The target is the small subunit of exodeoxyribonuclease VII from Bacteroidota: MSKKKKDNMTYAEAMVELEAIVAALEDEQTGVDELAEKVKTASELLAFCRNKLRATEEAINNTLENNNNQ

The starting design is a 94-residue minibinder: NRKLRILAEQIKRENRKLDKVHGIIQKLKKELKENIGDKKLVKEINRKLKHNYIKARDIIRIILKLMKEFDKEIAKLGRKLIRKLTGEPDDDNN

In silico complex, binder last:
Amino acid sequence: MSKKKKDNMTYAEAMVELEAIVAALEDEQTGVDELAEKVKTASELLAFCRNKLRATEEAINNTLENNNNQ
Amino acid sequence: NRKLRILAEQIKRENRKLDKVHGIIQKLKKELKENIGDKKLVKEINRKLKHNYIKARDIIRIILKLMKEFDKEIAKLGRKLIRKLTGEPDDDNN
């Protein structure tokens, strides 16, 4: 925990949270305020996951570029 | 919501593929370190690394497309929920 100052969440953890949110959205006992909060959280988690994947894609591109040059 | 569940399962399947490719890359990196003095083997390992990095990148692009669709479905659900609470008709454009 103290070792990761910037991010406390991994891509895998975010995906687990998204799956939990999908399950909560299917549960008819979930209240309206909680549903609205879950929708907002899902949007934030999706953006987080996309940023992580974009960063990984960029790292791969850099690796492929460096292997050609060096 | 059935569409959200289907997209989540597709993303989960692609994540498993990405994990497999990542494992192959880690194994190849270890083999590279262990065989640094064998020029012919190093060349072959680097060829396999390049192939697997390209494969990983392709899988990432598929996941990004699926997440874009997932985000659209979440937004539709949010708008539908607000309209239901306010009594307005369903007008689901996205």
């Amino acid at each position: 925990m103290s070792k990761k100052k910037k991010d406390n969440m991994t891509y895998a953890e975010a995906m687990v949270e998204l799956e939990a949110i999908v399950a909560a959205l299917e549960d008819e006992q979930t209240g309206v305020d909680e549903l609205a909060e879950k929708v907002k959280t899902a949007s934030e988690l999706l953006a987080f996951c996309r940023n992580k994947l974009r960063a990984t894609e960029e790292a791969i591109n850099n690796t492929l570029e460096n292997n050609n040059n060096q | 919501n059935r569409k959200l569940r289907i997209l989540a399962e597709q993303i989960k399947r692609e994540n498993r593929k990405l994990d497999k490719v990542h494992g192959i890359i880690q194994k190849l990196k270890k083999e590279l370190k262990e065989n640094i003095g064998d020029k012919k083997l190093v060349k072959e390992i680097n060829r396999k690394l390049k192939h697997n990095y390209i494969k990983a990148r392709d899988i990432i692009r598929i996941i990004l497309k699926l997440m874009k669709e997932f985000d659209k479905e979440i937004a539709k659900l949010g708008r539908k929920l607000i309209r239901k609470l306010t009594g307005e008709p369903d007008d689901d454009n996205n």

The site is a long, mostly hydrophobic surface formed by the target's helices. The binder's first helix lies by target Tyr11, Met15, Glu19 and Glu26. Its second helix runs from target Leu64 and Ile60, past Leu53 and Leu46, to Leu35 and Val32, with the charged Arg50 and Glu57 along the way. Nothing here rests on measurement; every structure and every effect is a prediction. Each mutant is built on and compared with the baseline, the best design up to that point.

## Positions 11 and 81

With Ile11→Val + Leu81→Glu, predicted affinity is far lower. In the starting design, binder Ile11 rests on target Met15 and binder Leu81 on target Leu35, whereas the mutant cannot be placed reliably on the target. Putting a carboxylate against a leucine seems more costly than trimming a methyl group, but the two effects cannot be separated. Neither change is kept.

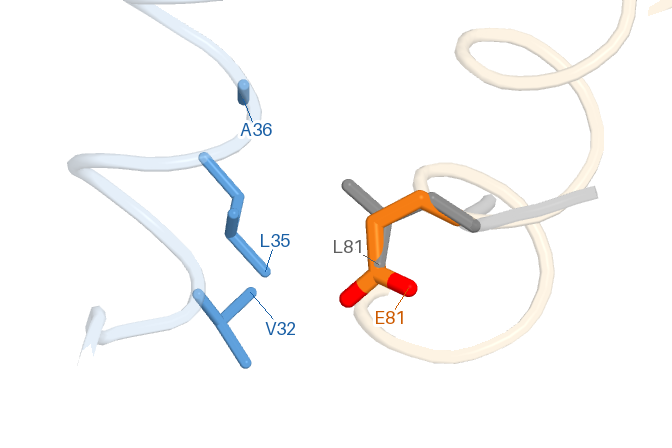
Leu81→Glu laid onto the baseline pose near target Val32, Leu35 and Ala36, with the old side chain gray, the new one orange and target residues blue. Each close-up shows one of several predicted models, with close polar atoms joined by dashes; some don't hold up in repeat predictions, and the text doesn't count them.

## Position 8

Ala8→Leu is predicted to boost binding greatly. The alanine makes no lasting contact, while leucine reaches target Glu19 and Val22, probably filling empty space between the helices. Nearby, binder Arg5 gains a salt bridge to target Glu19 and a contact with Val22. These gains apparently outweigh bringing binder Glu9 close to the like charge of target Glu19 and parting binder Met67 from target Met15. This mutant becomes the baseline.

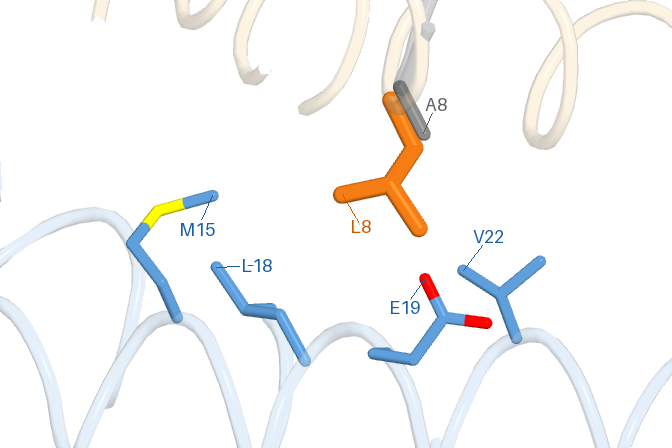
Ala8→Leu beside target Met15, Leu18, Glu19 and Val22.

## Isoleucine at position 8

The Leu8→Ile mutant is expected to be a weaker binder. Isoleucine still meets target Glu19 and Val22 and even adds Leu18, though binder Arg5 loses its salt bridge to target Glu19. Touching more residues need not mean fitting better: isoleucine branches at the beta carbon, which may suit this helical position less well. Leucine stays.

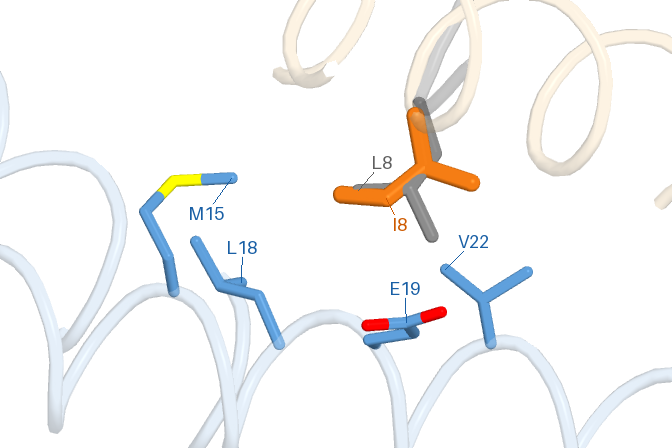
Leu8→Ile with target Met15, Leu18, Glu19 and Val22.

## Positions 20 and 67

Lys20→Glu + Met67→Phe is predicted to be very harmful, and is dropped. Binder position 20 has no stable partner on the target with either residue. Binder Met67 sits among target Tyr11, Leu46, Cys49, Arg50 and Leu53, and phenylalanine trades Arg50 for Met15. The whole binder shifts, its Arg5 leaving target Glu19 and Val22 and its Ile54 leaving target Leu64. The rigid ring, the charge reversal or their combination could be responsible.

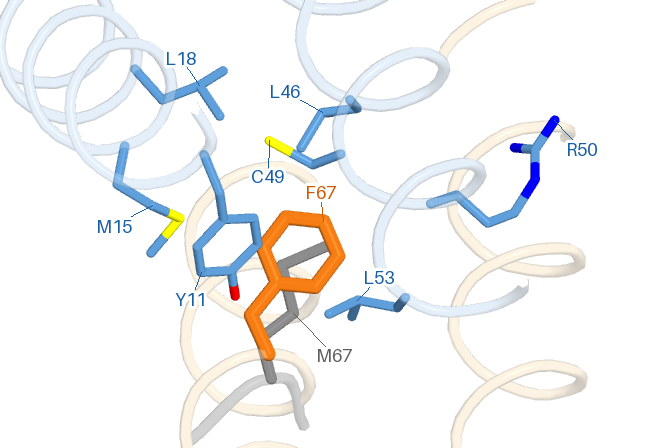
Met67→Phe among target Tyr11, Met15, Leu46, Cys49, Arg50 and Leu53, with the baseline binder laid onto the new pose.

## Position 50

Lys50→Ile leaves predicted affinity about where it was. The binder's lysine only grazes target Leu64, and isoleucine does no more than brush target Leu64 and Asn67. At this edge of the site, a more hydrophobic side chain probably buries too little surface to matter. The baseline keeps lysine.

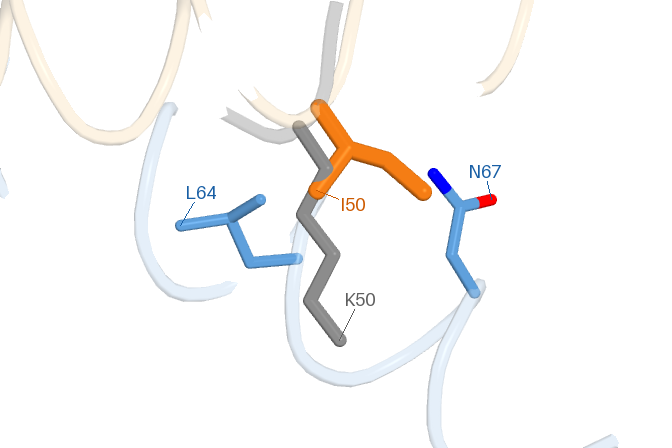
Lys50→Ile near target Leu64 and Asn67.

## Positions 9 and 56

Together, Glu9→Asp + Ala56→Val are predicted to diminish binding sharply. Locally both look reasonable: the shorter aspartate withdraws its charge from target Glu19, and valine settles against target Ile60, which alanine scarcely reaches. Farther away, binder Asp71 loses a salt bridge to target Arg50. The contacts do not readily explain so large a drop, though both new residues are poorer helix formers than those they replace. The pair is set aside.

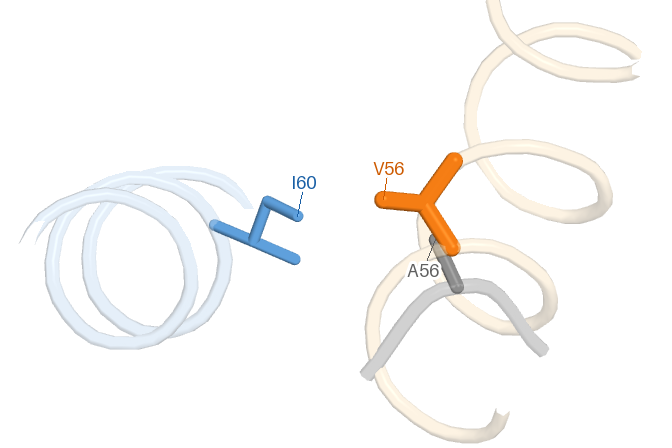
Ala56→Val next to target Ile60.

## Positions 19 and 67

Asp19→Lys + Met67→Phe is predicted to be harmless, with no gain to carry forward. Binder position 19 stays off the interface. This time binder Phe67 retains all of methionine's partners, target Arg50 included, and adds target Met15, while binder Ile74 loses target Val39. The ring can evidently be accommodated, which suggests that its earlier poor showing depends on the accompanying charge change. Neither mutant tests phenylalanine alone.

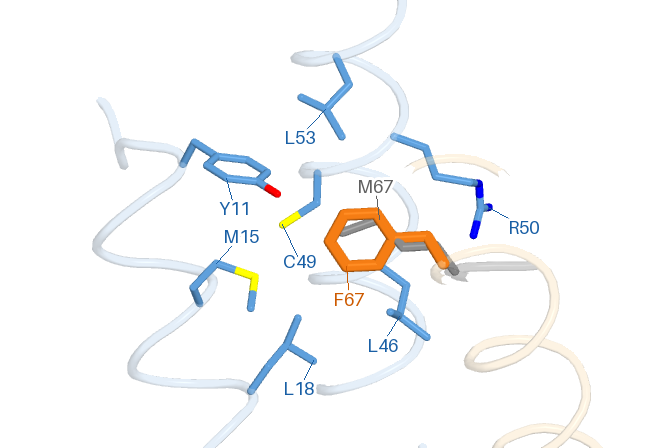
Met67→Phe surrounded by target Tyr11, Met15, Leu18, Leu46, Cys49, Arg50 and Leu53.

## Position 46

Predicted affinity is essentially unchanged by Asn46→Gly. Neither residue at this binder position engages the target consistently. Glycine tends to loosen a helix, but any such cost goes unseen here, outside the binding surface. Asparagine remains in the baseline.

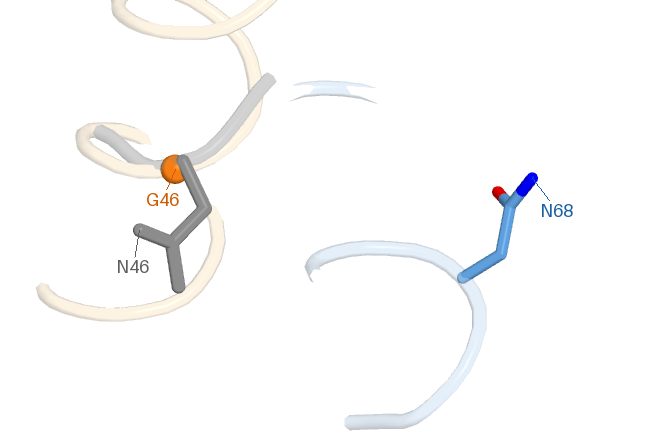
Asn46→Gly shown with target Asn68.

## Positions 49 and 77

Leu49→Ser + Leu77→Met gives what is expected to be a much weaker binder. In the baseline, binder Leu77 lies against target Leu25 and Val39, while binder Leu49 makes no regular contact with the target. The mutant has no dependable binding mode to inspect. Methionine may fit the patch less snugly, or serine may undermine the binder's own fold. Both leucines are retained.

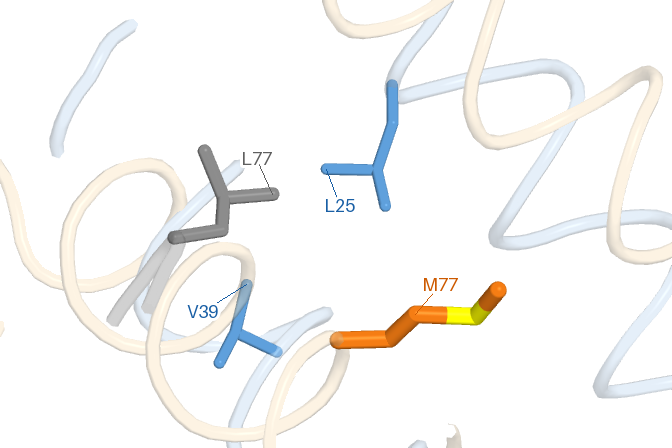
Leu77→Met laid onto the baseline pose, beside target Leu25 and Val39.

## Positions 11 and 60

For Ile11→Glu + Ile60→Pro, predicted affinity is much lower, so the baseline stands. Binder Ile11 normally covers target Met15, and binder Ile60 meets target Leu53, Thr56 and Glu57. The mutant docks differently, with the glutamate unpartnered and the proline over by target Glu26. Proline lacks the backbone amide hydrogen that a helix needs, and glutamate puts charge where a nonpolar contact was; either could upset the original arrangement.

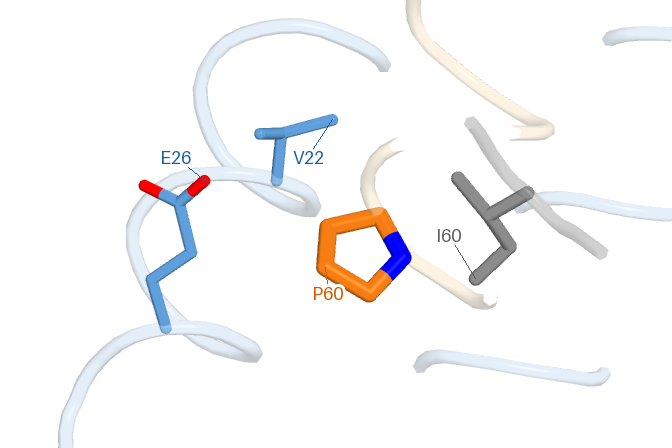
Ile60→Pro near target Val22 and Glu26, with the baseline binder laid onto the new pose.

## Position 74

On its own, Ile74→Tyr is predicted to be severely harmful. The binder's isoleucine fits against the small side chains of target Val39 and Ala42. With tyrosine the complex rearranges, and the ring ends up on target Thr56 and Ile60, far along the site. The likely reading is that the original spot has no room for a large aromatic group. The change is not kept.

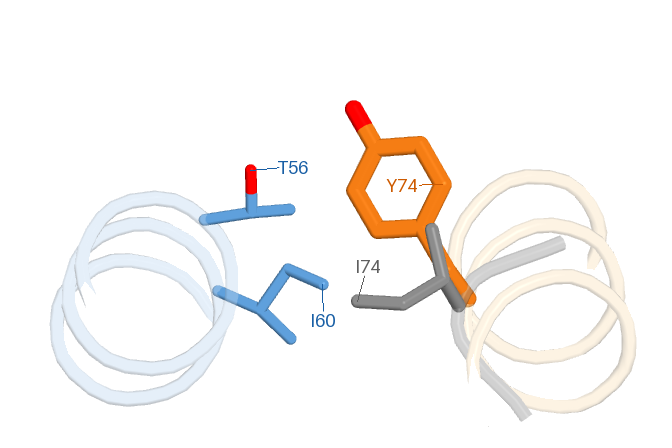
Ile74→Tyr with target Thr56 and Ile60, the baseline binder laid onto the new pose.

## Methionine at position 8

Leu8→Met is predicted to be neutral. Methionine holds on to target Glu19 and exchanges Val22 for Met15 and Leu18. Binder Arg5 loses its salt bridge to target Glu19, just as it does with isoleucine, so that loss alone is unlikely to explain the isoleucine result. A sizeable hydrophobic side chain without beta branching seems to be what this position prefers. The baseline continues with leucine.

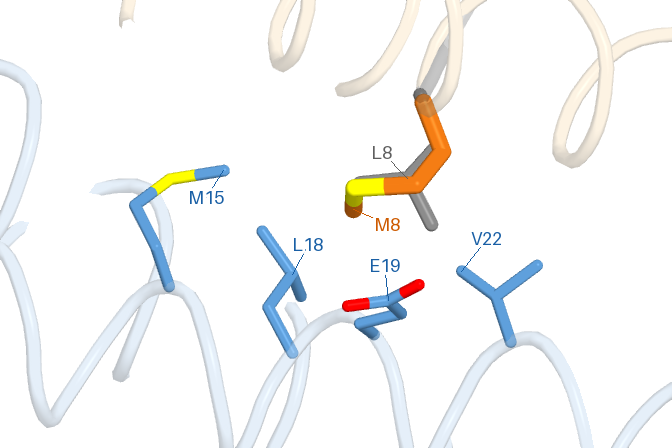
Leu8→Met alongside target Met15, Leu18, Glu19 and Val22.

## Positions 68 and 74

With Lys68→Asp + Ile74→Leu, predicted affinity is higher. Binder Lys68 has no steady partner, whereas aspartate forms a salt bridge with target Arg50. Binder Leu74 preserves the contacts with target Val39 and Ala42 and extends to Ser43, altering shape without adding bulk. Elsewhere, binder Leu8 and Phe70 both pick up target Leu18, and binder Lys50 hydrogen-bonds to target Asn68. Charge pairing and closer packing may each contribute, and both changes enter the baseline.

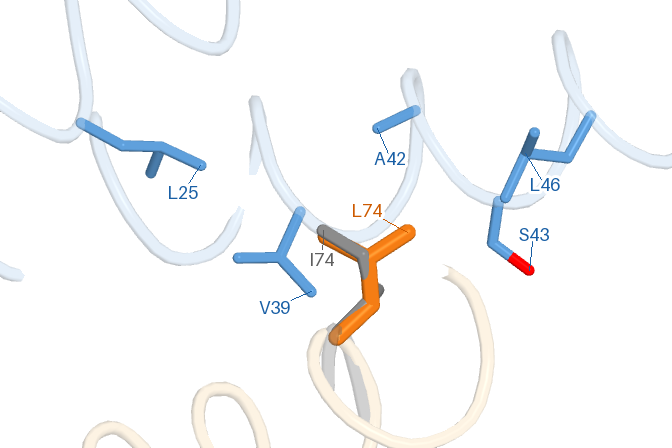
Ile74→Leu among target Leu25, Val39, Ala42, Ser43 and Leu46.

## Positions 57 and 64

Arg57→Gly + Leu64→Gly is predicted to diminish binding. Binder Arg57 lies along target Glu57 and Ile60 and hydrogen-bonds to Asn61, while binder Leu64 nestles among target Arg50, Leu53 and Arg54. With glycines, only a glancing contact between binder position 57 and target Ile60 survives. Lost packing and a floppier helix are both plausible costs, and the original residues stay.

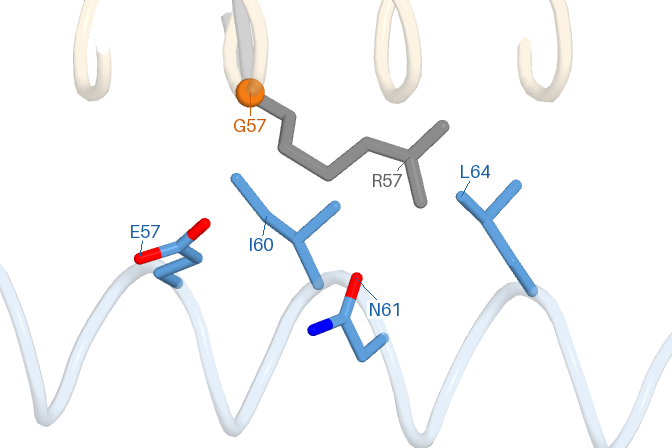
Arg57→Gly opposite target Glu57, Ile60, Asn61 and Leu64.

## Positions 11 and 57

The Ile11→Leu + Arg57→Pro mutant is expected to be a far weaker binder and is discarded. It alters the residue resting on target Met15 and removes the arginine that meets target Glu57, Ile60 and Asn61, and no trustworthy model of the complex emerges. Since even glycine at binder position 57 allows docking, a proline kink in the long helix is the natural suspect, although leucine's share is unknown.

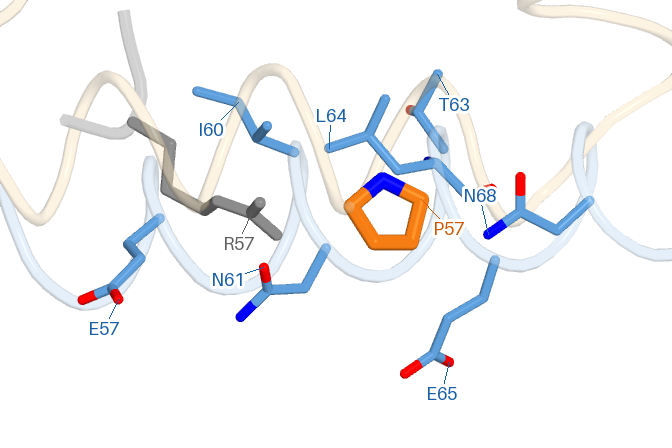
Arg57→Pro laid onto the baseline pose, near target Glu57, Ile60, Asn61 and Leu64.

## Position 70

Phe70→Tyr is predicted to be harmful. The binder's phenylalanine spans target Leu18, Val22 and Leu46, but tyrosine keeps only Leu46, and the distant hydrogen bond from binder Lys50 to target Asn68 also disappears. The added hydroxyl is probably hard to bury among these aliphatic side chains, which offer it no hydrogen bond. Phenylalanine is retained.

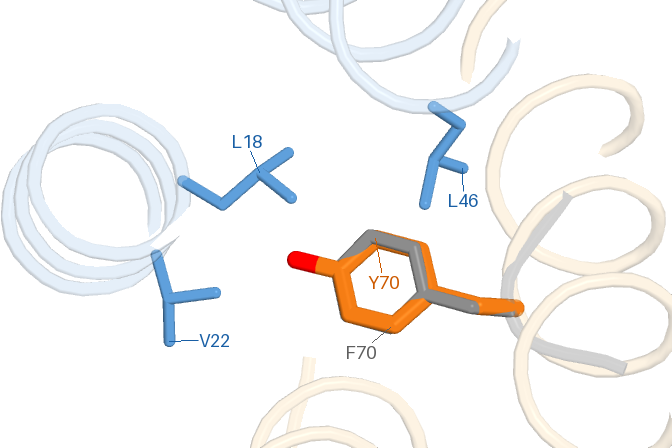
Phe70→Tyr beside target Leu18, Val22 and Leu46.

## Positions 4 and 85

Leu4→Ile + Leu85→Ala makes little difference to predicted affinity. Binder position 4 goes from skimming target Leu25 to resting on target Val22. At the other end, binder Leu85 contacts target Val32 and Asp33, whereas alanine hardly reaches Val32. Binder Lys84 also loses target Val32 and binder Leu8 loses target Leu18, while binder Asp71 gains a hydrogen bond to target Ser43. These outer positions may matter little, or gains may offset losses. Neither change is adopted.

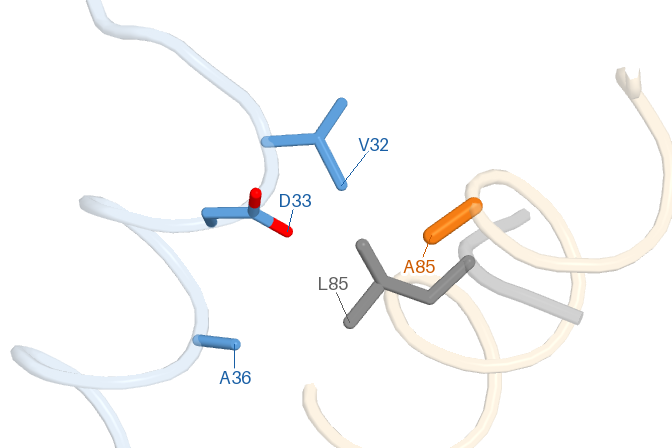
Leu85→Ala near target Val32, Asp33 and Ala36.

## Position 71

Asp71→Glu is predicted to be harmless but no improvement. Both acids lean on target Leu46, and the longer glutamate swaps the salt bridge with target Arg50 for a hydrogen bond to target Ser43. The trade may be even because binder Asp68 also pairs with that arginine. Aspartate stays.

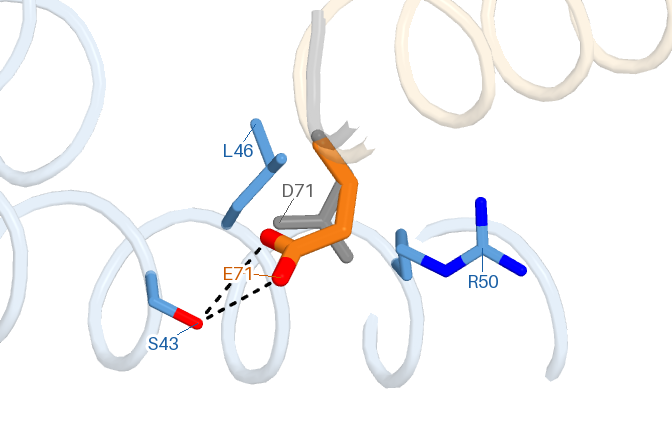
Asp71→Glu with target Ser43, Leu46 and Arg50.

## What the target wants

The best design of the series carries Ala8→Leu + Lys68→Asp + Ile74→Leu. Its complex is modelled with confidence, and its predicted affinity is far higher than that of the start.

Its sequence is: NRKLRILLEQIKRENRKLDKVHGIIQKLKKELKENIGDKKLVKEINRKLKHNYIKARDIIRIILKLMDEFDKELAKLGRKLIRKLTGEPDDDNN

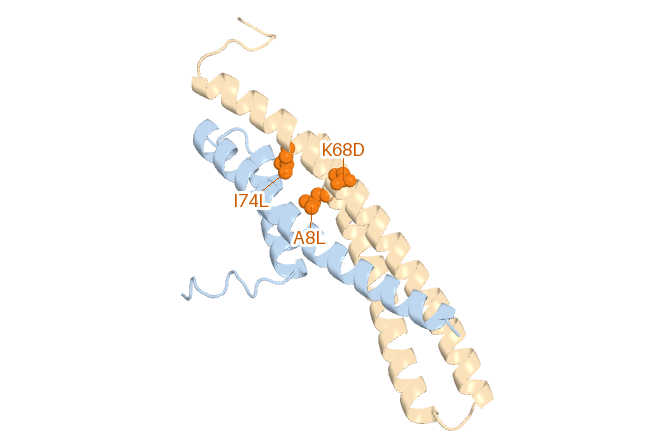
The whole final complex, with the target pale blue, the binder pale orange and the side chains that differ from the start as orange spheres.

The predictions favor a continuous hydrophobic face on two unbroken helices. The clearest gain is at binder position 8, where leucine or methionine reaches the surface around target Leu18 and Glu19; alanine appears too short, and isoleucine does less well than leucine. Binder position 70 prefers phenylalanine to tyrosine against target Leu18, Val22 and Leu46, and position 74 suits a medium aliphatic residue against target Val39 and Ala42. Binder Met67 occupies the center, where phenylalanine is tolerated in one setting only. Binder Ile11, Arg57, Ile60, Leu64, Leu77 and Leu81 extend the face and look worth preserving, though the evidence for each comes from paired changes.

Around that face, the favored design matches charges: binder Arg5 and Lys12 meet the acidic patch formed by target Glu19 and Glu26, and binder Asp68 and Asp71 meet target Arg50. Binder positions 46 and 50 accept the replacements tried, as do 4 and 85 together, and position 71 takes either acid. The predictions argue against tyrosine at binder positions 70 and 74 and, less directly, against charges on the hydrophobic face and proline or glycine in the contacting stretch of the second helix.